Changing a minibinder against an Actinomyces massiliensis MarR family protein

The binder covers a largely helical surface of a MarR family protein from Actinomyces massiliensis. This surface joins residues near the target's N-terminus to a later stretch rich in leucine, phenylalanine and glutamate. The 71-residue minibinder meets it mainly through its second and third helices and the loop between them.

Target sequence: MTTAQFTAMAALANGERTQAEVAVAIAVDPRNIGATVKQLVAVGWVQTRRHPEDARARLLSLTPEGQAWWSALQPTLRTERERFFQALTPKELSTLEDLLGRLESFHAGGSTNARDVEELDI

Starting binder: MIEEFLSEFRAIPSLPRDDPDARRQFKEFVAGYEERKAYVKSHYPPDSREGRVLLRLLRVQHAYIRRILSQ

The two are predicted to dock like this:
């Protein structure tokens, strides 16, 4: 499975979206998403229908098989996330988040006087 | 899937100065920023701390590399 296929499945996990909306959500040129959608339809994980208010738009949704595959994948993804971060305690991870936030603010502002953080933590 | 994400991190070259090939590779890396963000958002639950940490790391790296490229 390609990155584009995976991210498209994720974008549809919570409901139906237009093909254009999926392309935006996964940061793919709309001219290039067609192949990804065709592949997912061919394996039986995505289905399409015409938009009821715009005949030029296609609505995409997960099939029952696609939803089952996405749901069955979630424990594996959770395990991989836990393994990736296992060297850090929750408190250390929270500290890391805060430290990266300070670096983010510093480089986004381009000035040492911009150390004041408009958004301290989101 | 995760291996593809990690492979992109490992492919980052040395920081450029006056090396045109390094500058080109950094520009290409910068161009992939939105795709990497979308991947993290797809892989991690909304508002997960792990996801936020990775997104902040991506933003810091992006800002830093863009600053170097503007020199």
């Amino acid at each position: 499975m390609t990155t584009a296929q995976f991210t498209a499945m994720a974008a549809l996990a919570n409901g139906e979206r237009t093909q254009a909306e999926v392309a935006v959500a996964i940061a793919v040129d709309p001219r290039n998403i067609g192949a990804t959608v065709k592949q997912l339809v061919a394996v039986g994980w995505v289905q399409t229908r015409r938009h009821p208010e715009d005949a030029r738009a296609r609505l995409l949704s997960l099939t029952p098989e696609g939803q089952a595959w996405w749901s069955a994948l979630q424990p594996t993804l959770r395990t991989e996330r836990e393994r990736f971060f296992q060297a850090l305690t929750p408190k250390e991870l929270s500290t890391l988040e805060d430290l990266l936030g300070r670096l983010e603010s510093f480089h986004a502002g381009g000035s040492t006087n911009a150390r004041d953080v408009e958004e301290l933590d989101i | 899937m995760i291996e593809e994400f990690l492979s992109e991190f490992r492919a980052i070259p040395s920081l450029p100065r006056d090396d045109p090939d390094a500058r080109r590779q950094f520009k290409e890396f910068v161009a992939g920023y939105e795709e990497r963000k979308a991947y993290v958002k797809s892989h991690y639950p909304p508002d997960s701390r792990e996801g936020r940490v990775l997104l902040r790391l991506l933003r810091v790296q992006h800002a830093y590399i863009r600053r170097i490229l503007s020199q």

Every structure and outcome here comes from computation, not laboratory measurement. All changes are in the binder, and each variant is compared with the baseline, the best design so far.

The first variant combines p.Glu34Met and p.Tyr64Leu. Glu34, in helix 2, only grazes target Ala27, while Tyr64, in helix 3, rests against target His107. The pair ranks lower. Met34 remains peripheral, Leu64 finds no stable partner, and binder Arg67 loses its hydrogen bond to the target His107 backbone. Leucine may be a poor substitute for an aromatic ring there.

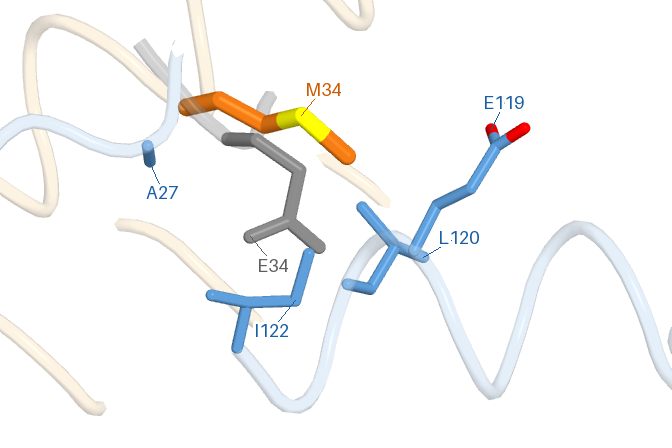
The p.Glu34Met change near target Ala27, with the old side chain gray, the new one orange and target residues blue. The close-ups each come from a single predicted structure, whose polar contacts are dashed; the description keeps to bonds found in a majority of the models.

Next, p.Glu34Met is made alone, at the same marginal contact with target Ala27. It is strongly disfavored by the calculation, and no reliable binding arrangement emerges. The contacts explain neither this nor why the pair fared less badly.

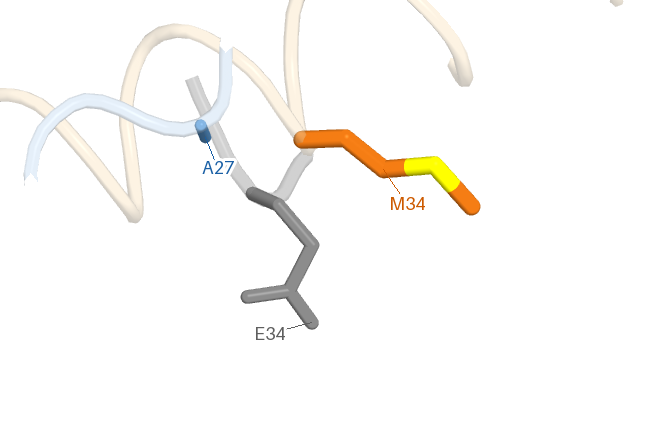
The p.Glu34Met variant laid onto the baseline pose, beside target Ala27.

In helix 3, p.Arg49Val accompanies p.Val53Pro. Arg49 touches target Leu93, hydrogen-bonds to Ser94 and forms a salt bridge with Glu97; Val53 nestles among target Leu93, Leu96 and Glu97. This variant underperforms in silico, and its placement is uncertain. Proline lacks a backbone NH and could distort the helix at 53, although neither change is isolated.

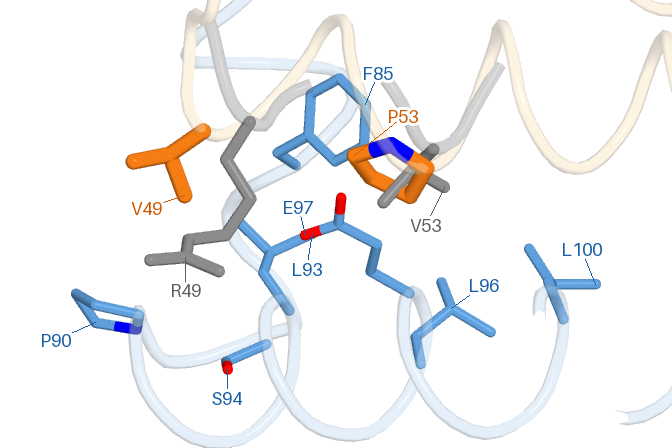
The p.Arg49Val and p.Val53Pro changes near target Leu93, Leu96 and Glu97.

With p.Arg49Pro, only the arginine facing target Leu93, Ser94 and Glu97 is replaced. The change is predicted to be neutral, and the baseline stays. Pro49 retains the Leu93 contact, and binder Arg56 gains a salt bridge to Glu97, perhaps compensating. Helices often tolerate proline near their start, where this position lies.

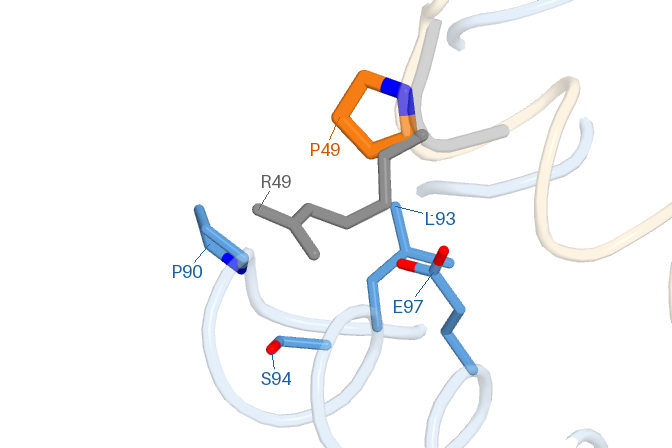
The p.Arg49Pro change near target Leu93, Ser94 and Glu97.

Another variant pairs p.Leu6Lys with p.Tyr64Arg. Leu6, in helix 1, brushes target Phe84, and Tyr64 lies against target His107. Together the changes are expected to hurt. Lys6 makes fuller contact with Phe84, but Arg64 has no lasting partner, and binder Ser42 loses touch with target Thr7. Losing the tyrosine ring is again a possible cause.

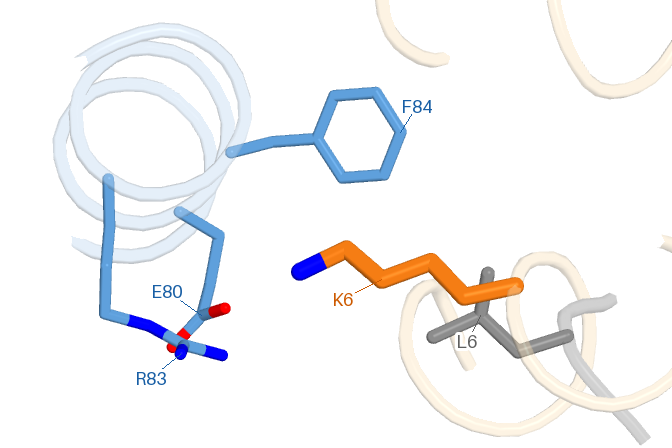
The p.Leu6Lys change near target Glu80, Arg83 and Phe84.

The change p.Arg52Asp replaces a helix 3 arginine that forms a salt bridge with target Glu97. It ranks far lower, with no dependable model of the complex. Aspartate would face a like charge, so repulsion probably compounds the loss of the bridge.

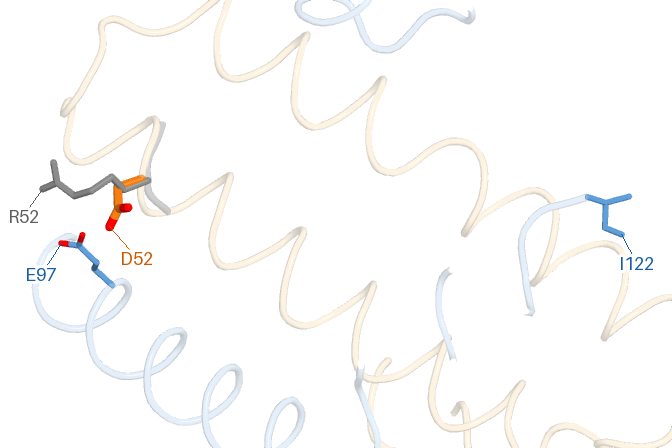
The p.Arg52Asp change with target Glu97 and Ile122.

Then p.Ser42Glu is combined with p.Glu50Ala. Ser42, in helix 2, sits against target Phe6 and Thr7, while Glu50, in helix 3, touches target Phe85 and Leu93. The combination is predicted to be highly deleterious, and the binder cannot be placed with confidence. Glutamate may crowd position 42, or alanine may leave a gap at 50.

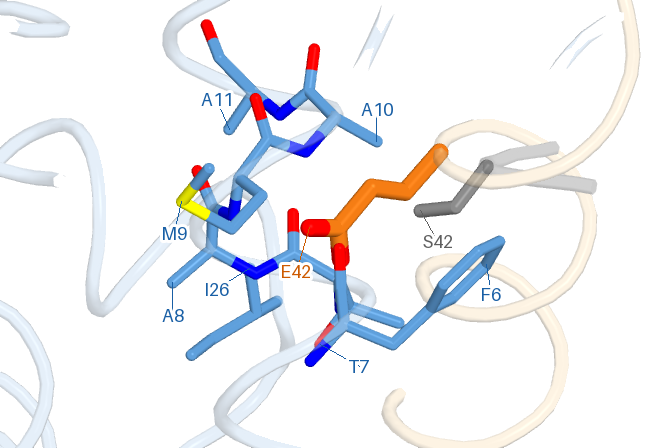
The p.Ser42Glu change laid onto the baseline pose, near target Phe6, Thr7 and Ala10.

Near the end of helix 3, p.Arg67Phe replaces the arginine that hydrogen-bonds to the backbone of target His107. The calculation strongly disfavors it and settles on no clear arrangement. Phenylalanine cannot donate that bond, but the neutral p.Arg49Pro variant also lacked it, so the rigid, nonpolar ring may itself be unsuitable.

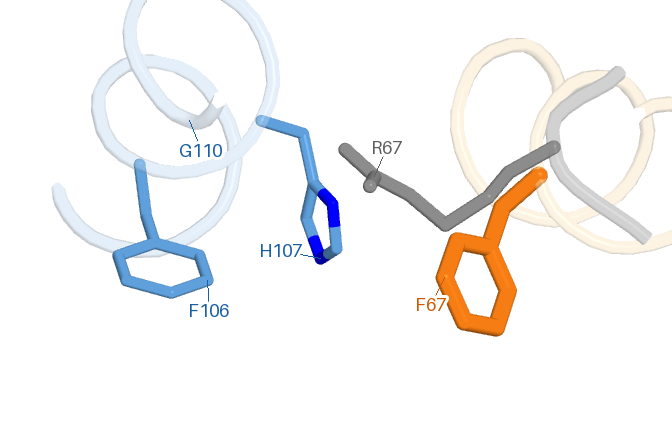
The p.Arg67Phe change near target Phe106, His107 and Gly110.

The following variant carries p.His43Leu and p.Arg49Ile. His43, closing helix 2, contacts target Phe6 and makes a backbone hydrogen bond to target Arg81; Arg49 engages target Leu93, Ser94 and Glu97. The pair outperforms in silico and becomes the baseline. Leu43 preserves both interactions, while Ile49 touches Leu93 and Ser94 without the polar bonds, and binder Arg67 loses its hydrogen bond. Nonpolar side chains plausibly suit Phe6 and Leu93, though the credit cannot be divided.

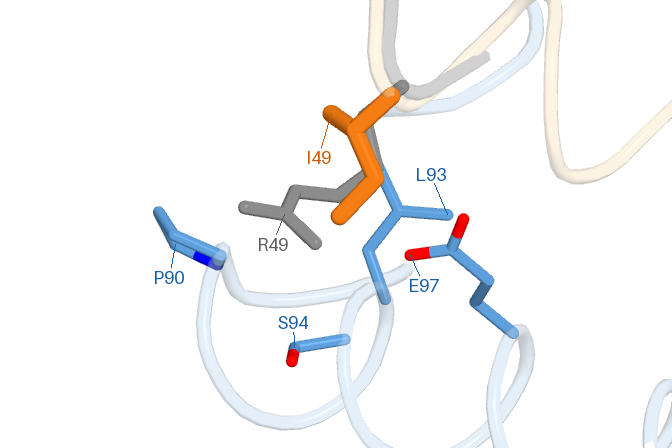
The p.Arg49Ile change near target Leu93, Ser94 and Glu97.

Two alanines enter through p.Ser42Ala and p.Val60Ala. Ser42 faces target Phe6 and Thr7, and Val60, in helix 3, faces target Leu103 and Glu104. This variant ranks higher, and both changes are carried forward. Each alanine keeps its predecessor's partners, and binder Arg67 now lies against target His107. Small, helix-favoring residues may let the surfaces fit more closely.

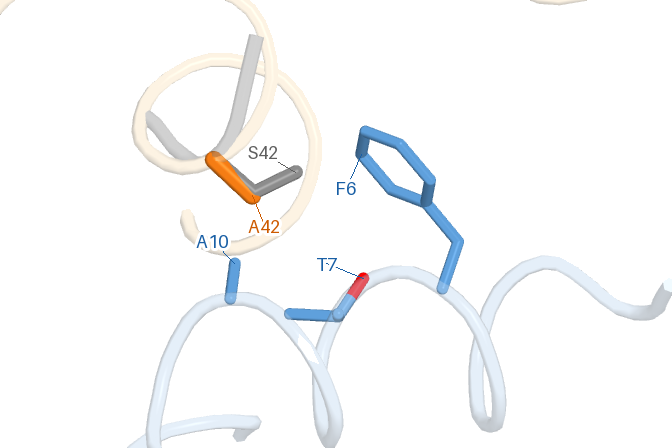
The p.Ser42Ala change near target Phe6, Thr7 and Ala10.

Next come p.Glu34Gln, at the glancing contact with target Ala27, and p.Arg52Ile, at the salt bridge with target Glu97. The variant is disfavored by the calculation. Gln34 stays marginal, and Ile52 touches Glu97 but cannot pair with its charge. Binder Arg56 picks up a bridge to Glu97, apparently without making up the difference, though the change at 34 may also contribute.

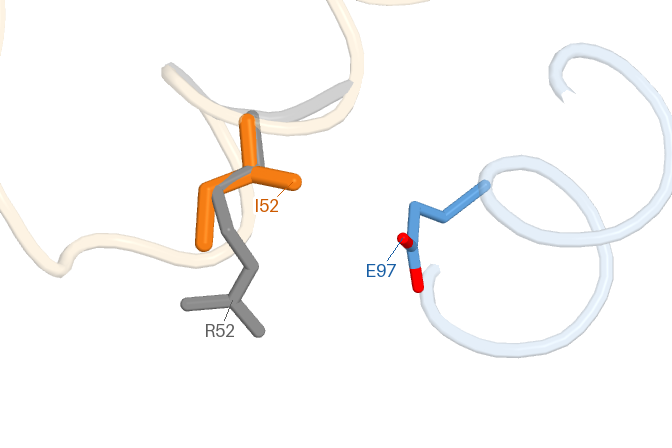
The p.Arg52Ile change beside target Glu97.

At the start of helix 3, p.Ile49Leu joins p.Glu50Ile. In this baseline, Ile49 contacts target Leu93 and Glu97, and Glu50 contacts target Phe85. The pair underperforms badly in silico. Leu49 now meets target Pro90 and Leu93, Ile50 meets target Glu82 and Phe85, and binder Tyr44 loses Phe85. The branched side chain at 50 may disturb packing around that ring.

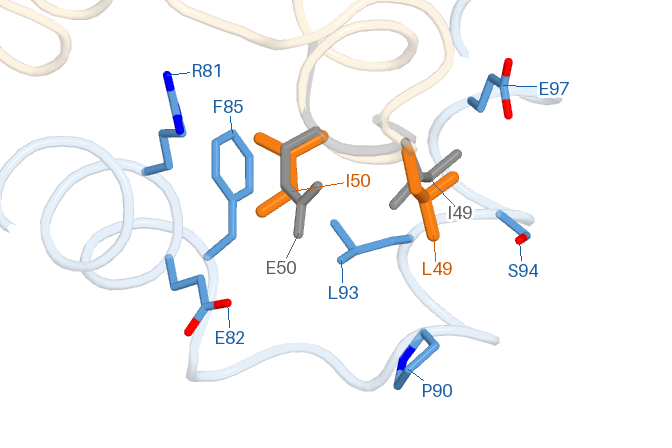
The p.Ile49Leu and p.Glu50Ile changes near target Glu82, Phe85, Pro90 and Leu93.

Further along, p.Arg52Lys is paired with p.Ala63Ser. Arg52 bridges to target Glu97, while Ala63 fits against target Glu104, His107 and Ala108. These changes are expected to hurt. Lys52 touches Glu97 without a salt bridge, which binder Arg56 forms instead, and Ser63 keeps only His107. Either lysine's shorter reach or serine's polarity could be responsible.

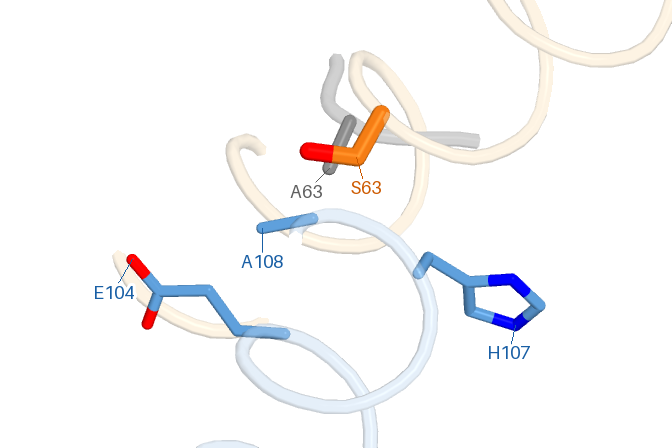
The p.Ala63Ser change near target Glu104, His107 and Ala108.

Another pairing is p.Tyr39Phe with p.Arg67Phe. Tyr39, in helix 2, lies against target Thr3 and Phe6; Arg67 now both touches and hydrogen-bonds to target His107. The variant ranks lower. Phe39 keeps both partners, whereas Phe67 leaves His107 for target Gly110. Given its earlier result alone, p.Arg67Phe is the likelier cause.

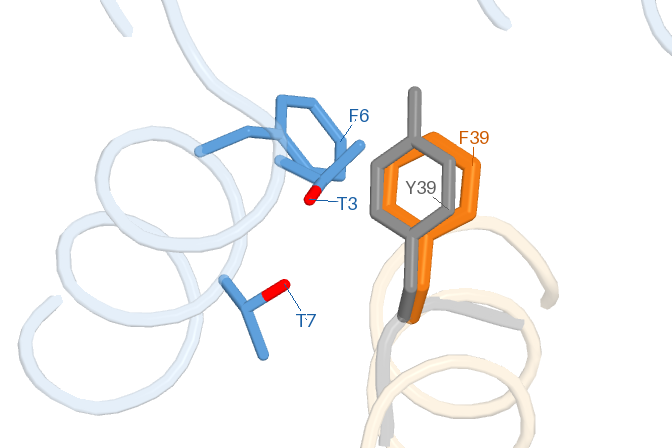
The p.Tyr39Phe change near target Thr3, Phe6 and Thr7.

In mid-helix 3, p.Arg56Gln replaces an arginine that now lies along target Leu100 and Gly101 and forms a salt bridge with Glu104. The change is predicted to be beneficial and joins the baseline. Gln56 keeps Leu100 and Gly101, adds Glu97 and hydrogen-bonds to Glu104, while binder Ile49 loses Glu97. A neutral amide may sit better between binder Arg52 and Arg59, which already supply positive charge.

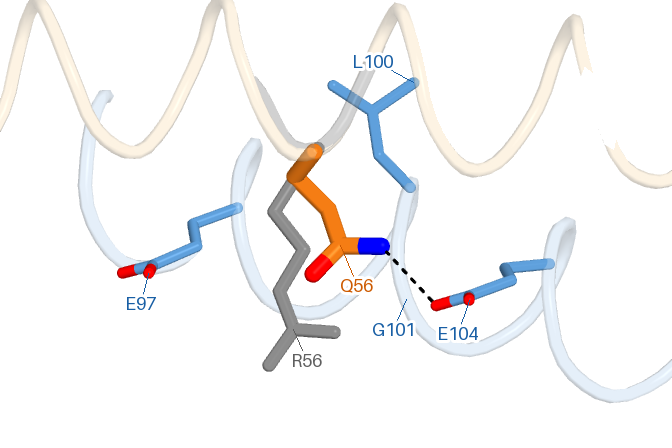
The p.Arg56Gln change near target Glu97, Leu100, Gly101 and Glu104.

On this baseline, p.Tyr39Phe alone removes the hydroxyl from the ring facing target Thr3 and Phe6. The ranking is essentially unchanged, and tyrosine stays. Phe39 makes the same contacts, suggesting that the hydroxyl adds little.

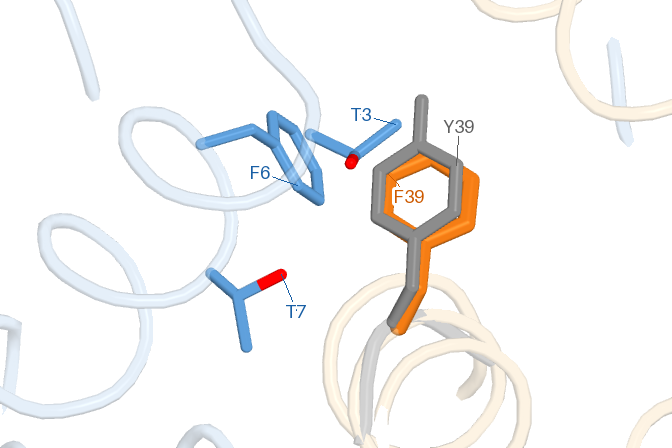
The p.Tyr39Phe change with target Thr3, Phe6 and Thr7.

The best design carries p.Ser42Ala, p.His43Leu, p.Arg49Ile, p.Arg56Gln and p.Val60Ala. It ranks far higher than the starting binder, and its interface is predicted with confidence.

Final binder: MIEEFLSEFRAIPSLPRDDPDARRQFKEFVAGYEERKAYVKALYPPDSIEGRVLLQLLRAQHAYIRRILSQ

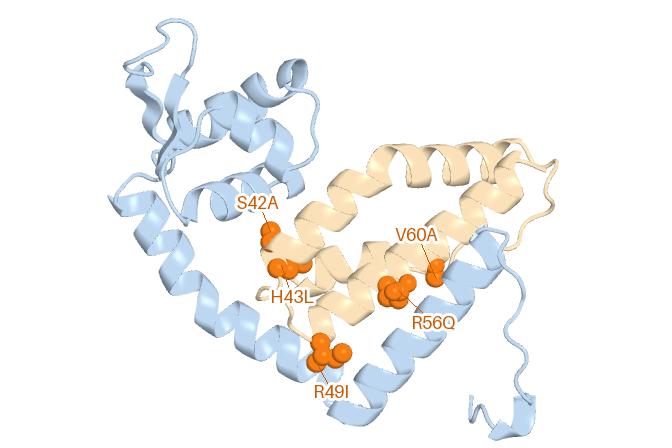
The final complex, with the target pale blue, the binder pale orange and side chains that differ from the start as orange spheres.

For this target, the predictions favor compact nonpolar packing alongside well-placed polar groups. Around target Phe6, they favor alanine at binder position 42 and leucine at 43, with either tyrosine or phenylalanine at 39. Binder Ile49, Val53 and Leu57 cover target Leu93, Leu96 and Leu100, while binder Tyr44, Glu50 and Leu54 surround target Phe85. Alanine appears to suit binder positions 60 and 63, though several of these preferences rest on paired changes.

Target Glu97 is best served in the models by binder Arg52, and target Glu104 by binder Gln56 and the untested Arg59. At target His107, the predictions favor keeping binder Tyr64 and Arg67. They argue most directly against aspartate at binder position 52, phenylalanine at 67 and methionine at 34, and more tentatively against proline at 53, glutamate at 42 and replacing Glu50.